Side-chain replacements in a minibinder against a Haladaptatus DUF7344 protein

The target is a DUF7344 domain-containing protein from an unclassified Haladaptatus.

Target sequence: MSGRYHPSDDDTNQPATTVPHRSDLDIVLRAVNHPYRRHVLRYLESAADPQPVADIAAAVIDAIDQQTYSERQQLAIVLRHRHLPLLTDAELIERTDRDLITATEMTSDAMQLLETARDYFD

Starting binder sequence: SKKEYERLAKELVKLFKEGKLPEPKREILEELLEAFSSEEDFINDLVEAFEEGDGDLYREIAEAALNN

Computed backbone of the complex, before any changes:
């Protein structure tokens, strides 16, 4: 079936990183380069179970100045369409259900990278 | 540039108001506009996403608006 090309990368969690080796770091750094996404990861890293998006939004609101978002439900919409997809693409979170999110093994590595960078620039 | 991203964001909203966005992009944009206190706030958030260079959903919506 070698003539059948499909853009489906669904379920290709095998990290055959022989080709795009540099892009893994760039993807992760881009994903964590936003305060909302960092708060999402911090919350999920401390959680024992998959978390509803609404609970994630509540945690992020408590951590930010929310002049732009008036309610948890509104932030949840922005998380769903902008921030959670970026984190998923970086493999820092995954969905276990439509609205249930969990951290991955890469989350702690990414948060450690951030703490190291902060220590360096302070 | 930030000015170019602002122009793209405004064009996206214009296409939404004109009913020219296909699904599911139209529904997504409708939800996002409702999530912000104003259209200006949404445009600023969208520009911020464009400046990140990897907001695939937002970028795909903007490219569809340009290539209509």
């Amino acid at each position: 079936m070698s003539g059948r090309y499909h853009p489906s990368d669904d379920d290709t969690n095998q990290p055959a990183t022989t080709v795009p080796h540099r892009s893994d770091l760039d993807i992760v750094l881009r994903a964590v380069n936003h305060p909302y996404r960092r708060h999402v990861l911090r919350y999920l890293e401390s959680a024992a179970d998959p978390q509803p998006v609404a609970d994630i939004a509540a945690a992020v609101i408590d951590a930010i100045d929310q002049q732009t978002y008036s309610e948890r439900q509104q932030l949840a919409i922005v998380l769903r369409h902008r921030h959670l997809p970026l984190l998923t693409d970086a493999e820092l979170i995954e969905r276990t259900d439509r609205d249930l999110i969990t951290a991955t093994e890469m989350t702690s590595d990414a948060m450690q990278l951030l703490e190291t960078a902060r220590d360096y620039f302070d | 540039s930030k000015k170019e991203y602002e122009r793209l964001a405004k064009e996206l909203v214009k296409l939404f108001k004109e009913g020219k966005l296909p699904e599911p992009k139209r529904e997504i944009l409708e939800e996002l506009l409702e999530a912000f206190s104003s259209e200006e706030d949404f445009i600023n958030d969208l520009v911020e996403a464009f400046e990140e260079g990897d907001g695939d959903l937002y970028r795909e919506i903007a490219e569809a608006a340009l290539n209509n």

Every structure and binding outcome here is a computed prediction, and none has been measured.

With E34S in place, predicted binding stays level. Glu34, on the binder's second helix, only grazes the target's Gln74, and the smaller serine brushes Gln74 and Ile77 just as lightly. Such marginal contact probably leaves little to gain or lose. The starting binder remains the best design so far.

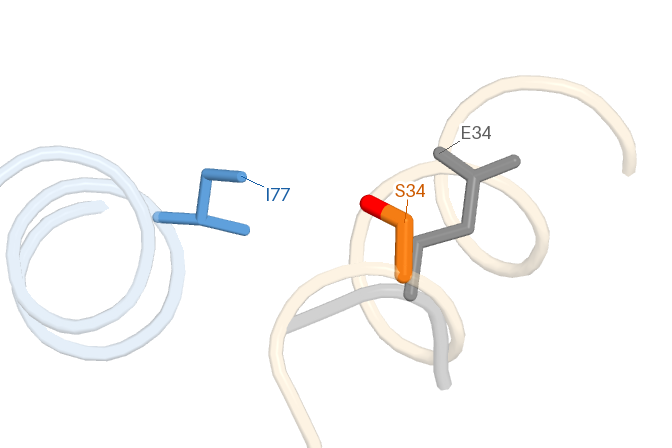
E34S beside the target's Ile77, with the old side chain in gray, the new one in orange and the target in blue. Only one of the repeated predictions is pictured each time, with dashes for its possible hydrogen bonds; the text goes by what most predictions agree on, which may be fewer bonds.

In the D56L variant, the modelled interaction with the target is preserved. Asp56, on the binder's fourth helix, lies near the target's Asp89, another negative charge. Leucine removes that pairing but finds no lasting partner, and the binder's Phe36 loses contact with the target's Tyr69. Any relief from repulsion seems to be small or offset, and Asp56 stays.

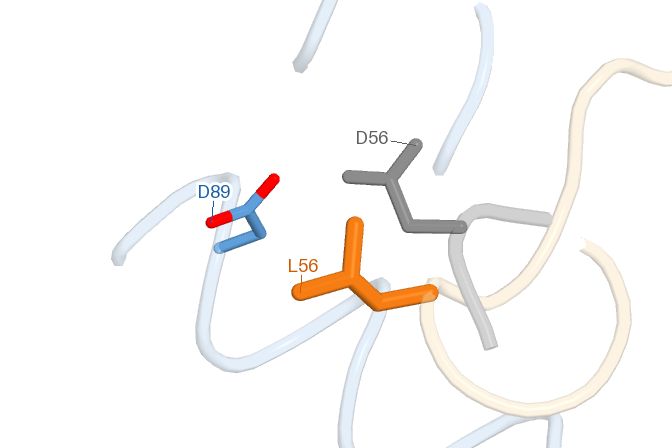
D56L, shown with the target's Asp89.

Y58M leaves the binder's predicted hold looser than that of the best design so far. Tyr58, also on the fourth helix, rests against the target's Arg82, whereas the methionine version cannot be placed reliably on the target. A flexible chain may be a poor substitute for the ring, either at the interface or within the binder's own fold. Tyrosine is retained.

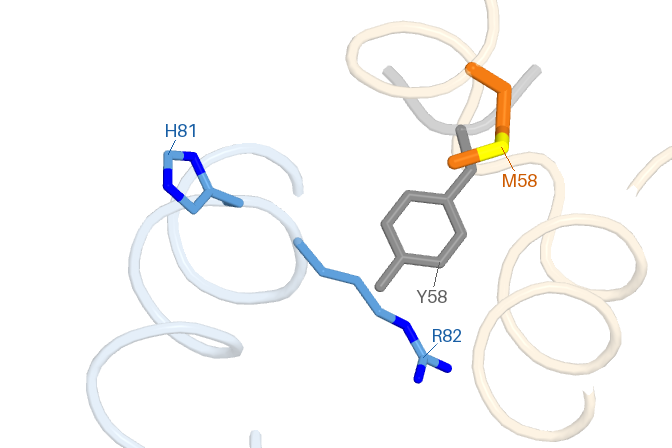
Y58M, shown with the target's His81 and Arg82.

In simulations of the complex, the S37T variant binds about as favorably as the best design so far. The binder's loop residue Ser37 skims the target's Gln67 and Thr68. Threonine hydrogen-bonds to the backbone of both, and its own backbone bonds to that of Thr68. New hydrogen bonds often just replace bonds to water, which may explain the lack of gain. The replacement is not carried forward.

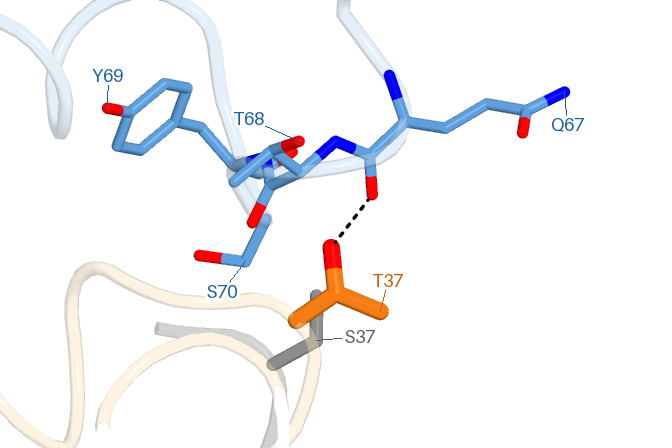
S37T alongside the target's Gln67, Thr68, Tyr69 and Ser70.

The predicted grip of the E31K variant on the target loosens. Glu31, on the binder's second helix, hydrogen-bonds to the target's His81, and with lysine there is no dependable model of the complex. Lysine cannot accept a hydrogen bond as a carboxylate does, and its positive charge probably suits this arginine-bearing surface poorly. Glu31 stays.

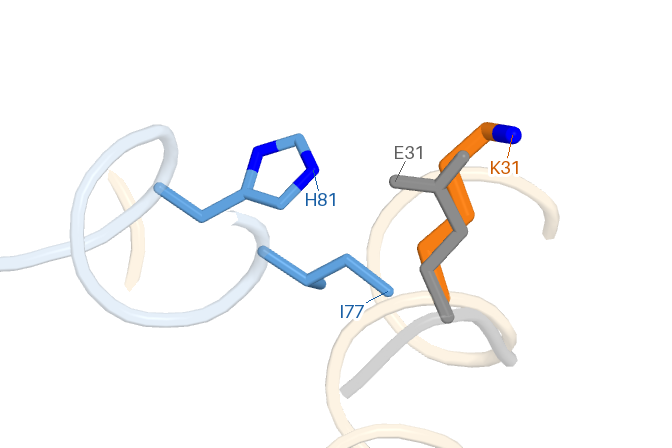
E31K laid onto the earlier design's pose, with the target's Ile77 and His81.

With L57D in place, predicted binding rises. Leu57, on the binder's fourth helix, lies against the target's His81, while the aspartate makes no persistent contact with the target. The contacts do not explain the gain, although extra negative charge might act at a distance on the target's arginines. This variant becomes the best design so far.

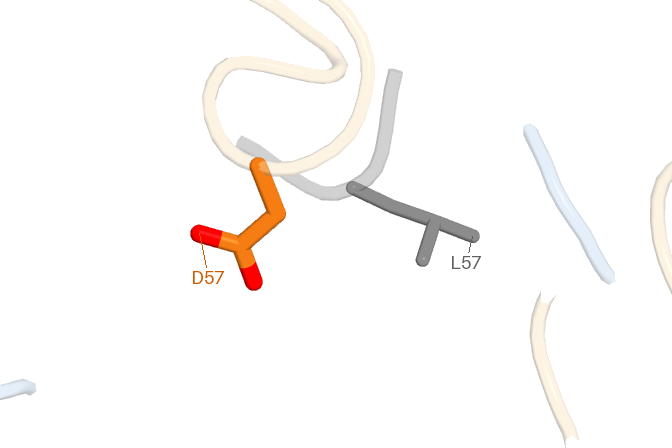
L57D with the old binder laid onto the new pose, where no target residue is near enough to be drawn.

In the D45F variant, the computed interaction is strengthened. Asp45, on the binder's third helix, touches the target's Arg82 and forms a salt bridge with it. Phenylalanine gives up the bridge but lies against both Arg82 and Val78. The surroundings shift too: the binder's Glu31 and Leu32 gain contact with the target's Ile77, and its Phe36 with Gln74, while its Glu52 loses a salt bridge to Arg37 and its Asp54 loses contact with Leu86.

Arginine offers a nonpolar stalk and a flat face as well as a charge, so a ring can suit it. Covering this surface together with the neighboring valine plausibly outweighs the lost charge pairs. D45F joins L57D in the best design so far.

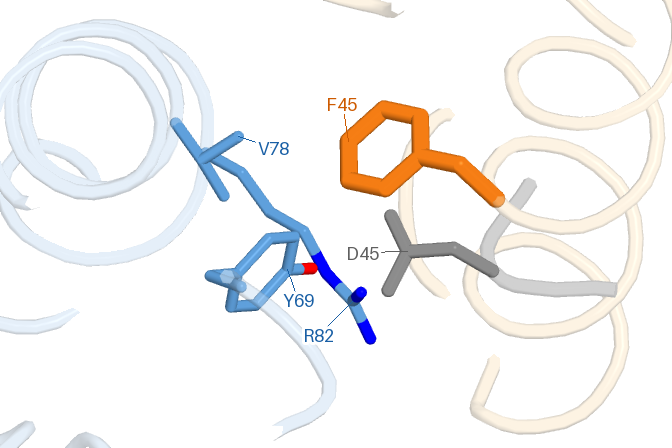
D45F among the target's Tyr69, Val78 and Arg82.

E52D leaves the predicted hold tighter than that of the best design so far. Both glutamate and aspartate at this position on the binder's third helix form a salt bridge with the target's Arg82, so the contacts alone do not account for the difference. The shorter side chain may hold its charge in place with less loss of flexibility. E52D is carried forward with L57D and D45F.

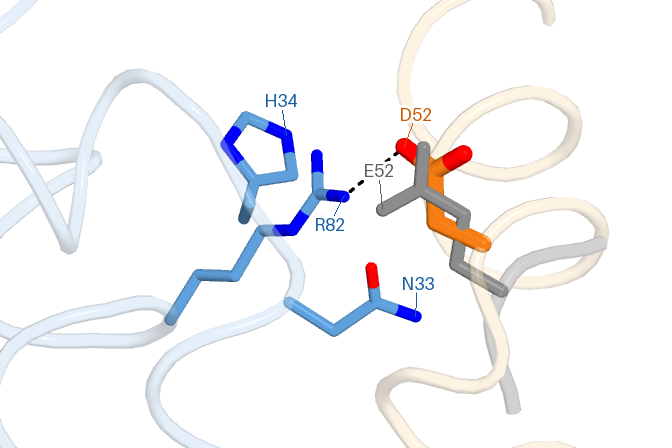
E52D, shown with the target's Asn33, His34 and Arg82.

In simulations, the E48L variant binds far less favorably than the best design so far. Glu48, on the binder's third helix, formed a salt bridge with the target's Arg82 in the starting design but now only brushes it. With leucine, the binder's placement becomes uncertain. So slight a contact hardly explains so large a loss, though the negative charge near Arg82 may still matter. Glu48 is kept.

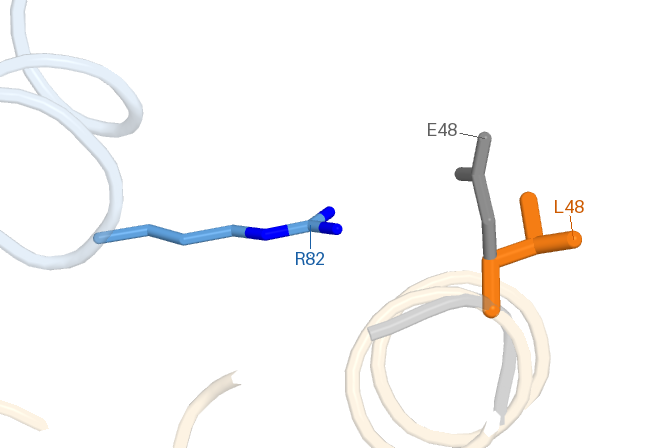
E48L laid onto the earlier design's pose, next to the target's Arg82.

The predicted grip of the Y58M variant, made this time from the design carrying L57D, D45F and E52D, loosens sharply. Here the binder's Tyr58 has no lasting contact with the target, and methionine merely grazes His81 and Arg82. Since methionine fares worse whether or not the tyrosine touches Arg82, the ring may mainly support the binder's own structure. Tyr58 stays.

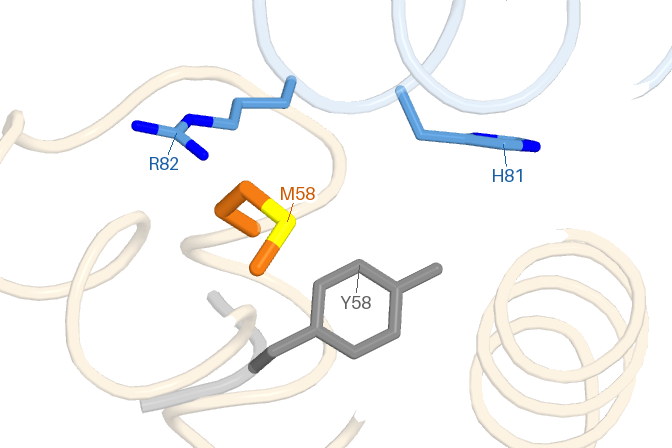
Y58M with the old binder laid onto the new pose, near the target's His81 and Arg82.

With F36Q in place, predicted binding falls steeply. Phe36, in the loop after the binder's second helix, nestles against the target's Tyr69 and Val78, and the glutamine version yields no trustworthy arrangement of the complex. An aromatic ring and a valine make a water-avoiding patch that a polar amide probably covers poorly. Phe36 is retained.

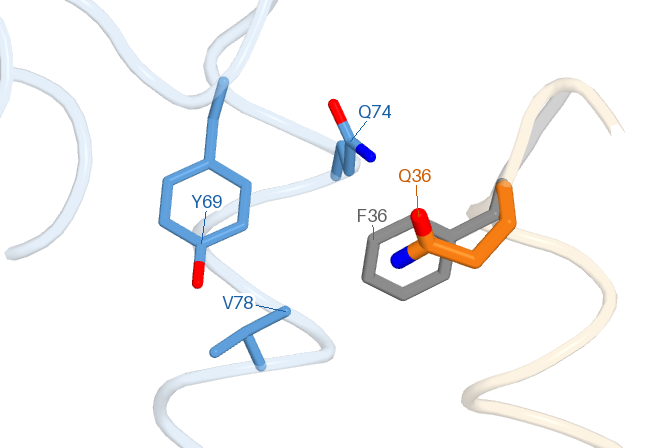
F36Q laid onto the earlier design's pose, with the target's Tyr69, Gln74 and Val78.

In the F45Q variant, the modelled interaction is greatly weakened. The binder's Phe45 spans the target's Val78 and Arg82, and with glutamine the binder has no well-defined position. Glutamine offers neither the broad nonpolar face of phenylalanine nor the charge of the original aspartate, so it likely loses both ways of engaging this spot. Phe45 stays.

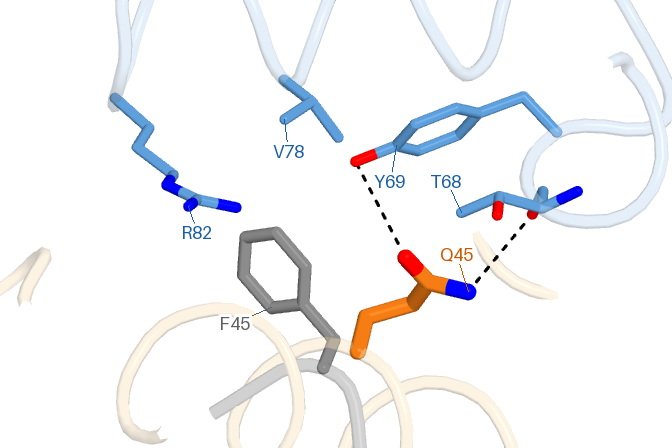
F45Q, shown with the target's Thr68, Tyr69, Val78 and Arg82.

D54N leaves the predicted hold much looser than that of the best design so far. Asp54, in the loop between the binder's third and fourth helices, now forms salt bridges with the target's Arg37 and Arg82 and sits against Arg82 and Leu86. The asparagine version cannot be positioned with confidence. Because asparagine is nearly the same shape but neutral, the charge is the likely requirement. The replacement is dropped.

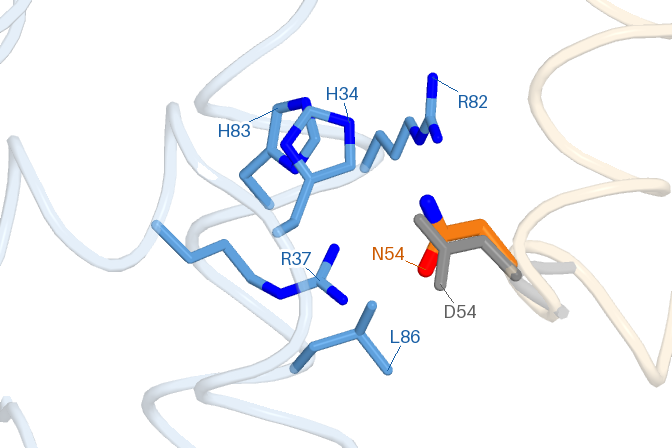
D54N laid onto the earlier design's pose, among the target's His34, Arg37, Arg82, His83 and Leu86.

In simulations, the D54G variant binds far less favorably than the best design so far. Glycine gives up both of Asp54's salt bridges and keeps only a faint contact with the target's Leu86. The binder's Glu48 picks up a bridge to Arg82 and its Asp52 one to Arg37, while its Leu32 loses contact with Val78. The substitute bridges apparently cannot make up for one carboxylate engaging both arginines, and glycine may also slacken the loop. Asp54 remains.

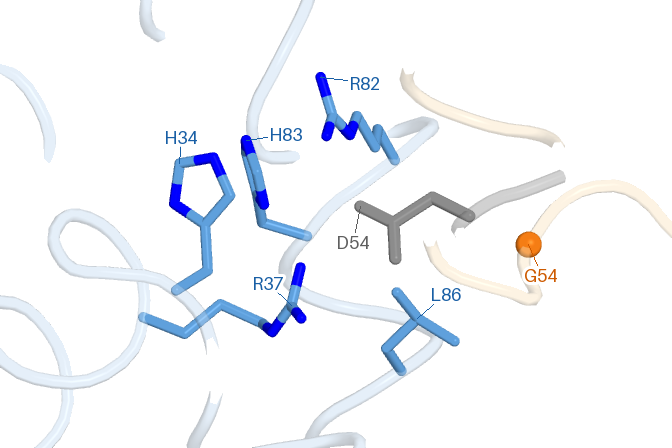
D54G among the target's His34, Arg37, Arg82, His83 and Leu86.

The predicted grip of the L32M variant loosens markedly. Leu32, on the binder's second helix, fits against the target's Ile77, Val78 and His81, while methionine keeps only His81. Both side chains are nonpolar, so shape appears to matter: branched leucine reaches surface that the slimmer methionine misses. Leu32 is kept.

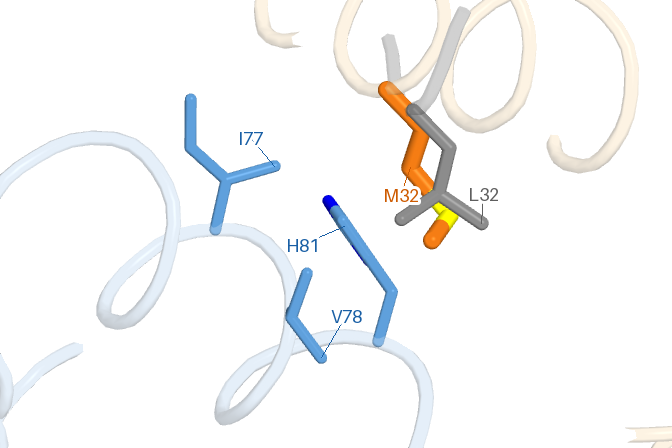
L32M facing the target's Ile77, Val78 and His81.

With L32N in place, predicted binding drops a long way. The binder's leucine contacts with the target's Ile77, Val78 and His81 give way to a complex that cannot be modelled reliably. Asparagine branches much as leucine does, but its polar amide is probably costly to bury against isoleucine and valine. The best design so far is unchanged.

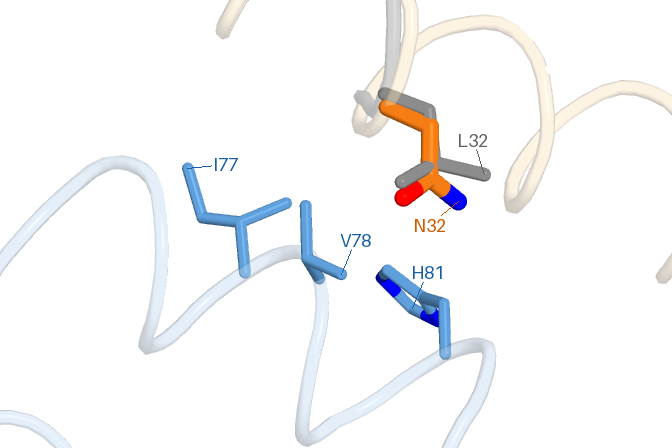
L32N laid onto the earlier design's pose, with the target's Ile77, Val78 and His81.

In the I28E variant, the computed interaction is much weakened. Ile28, a helical turn before Leu32 in the binder, leans on the target's His81. Glutamate still does so, but Leu32 loses contact with the target's Val78. A charge here may disturb the seating of the second helix, which suggests that added acidity helps only in certain places. Ile28 stays.

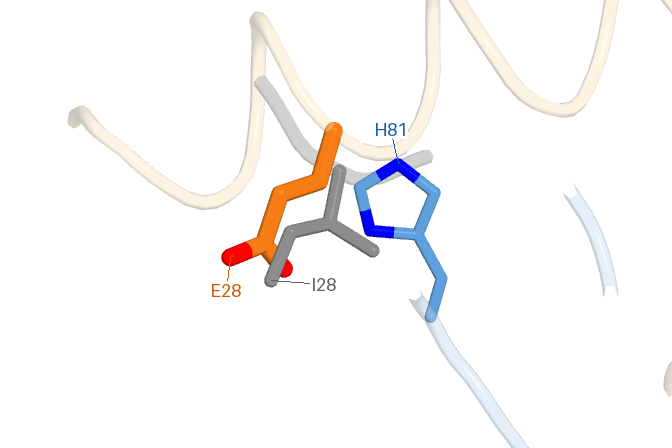
I28E beside the target's His81.

L32T leaves the predicted hold far looser than that of the best design so far. Whereas the binder's Leu32 reaches the target's Ile77, Val78 and His81, the threonine version has no convincing placement. Threonine is shorter, partly polar and less comfortable in a helix. Taken with methionine and asparagine, it suggests that the site needs both leucine's shape and its nonpolar character, and leucine is retained.

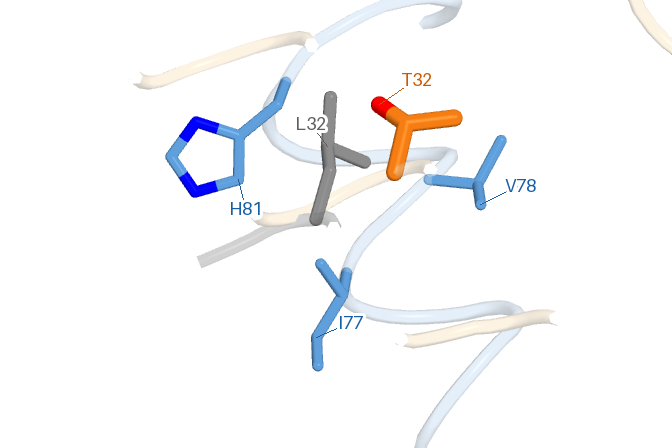
L32T laid out with the target's Ile77, Val78 and His81.

The best design overall carries D45F, E52D and L57D. It is predicted to bind far better than the starting binder, with a confidently modelled interface.

Final binder sequence: SKKEYERLAKELVKLFKEGKLPEPKREILEELLEAFSSEEDFINFLVEAFEDGDGDDYREIAEAALNN

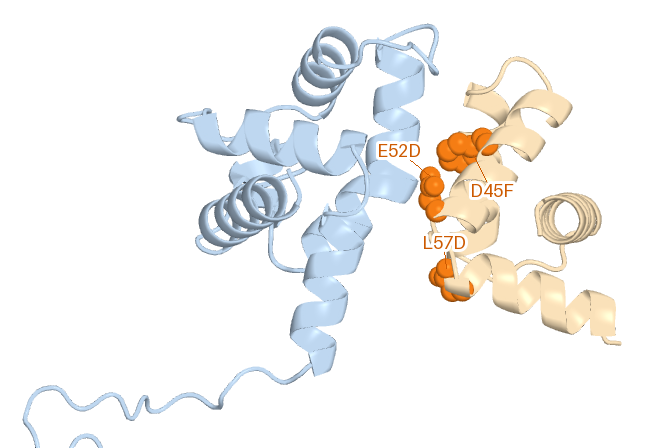
The whole final complex, with the target in pale blue, the binder in pale orange and the side chains that differ from the start as orange spheres.

The predictions favor a binder that covers the target's Tyr69, Ile77, Val78 and His81 with well-fitted nonpolar side chains: isoleucine at binder position 28, leucine at 32 and phenylalanine at 36 and 45, the last also lying against Arg82. The binder's Ala35 and Ala49 touch Ile77 and Arg82, respectively, but were not varied. Beside this patch, the predictions favor precisely placed acids, with the binder's Glu31 bonding to His81, Asp52 pairing with Arg82, and Asp54 bridging Arg37 and Arg82. They also favor Glu48, Asp57 and Tyr58 in the binder, although direct contacts explain little about these.

The changes to avoid, by these predictions, are polar side chains at binder positions 28, 32, 36 and 45, methionine at 32 or 58, a positive charge at 31, and loss of the negative charge at 48 or 54. The replacements tried at 34, 37 and 56 make little computed difference, even when they add hydrogen bonds or remove a like-charge pair.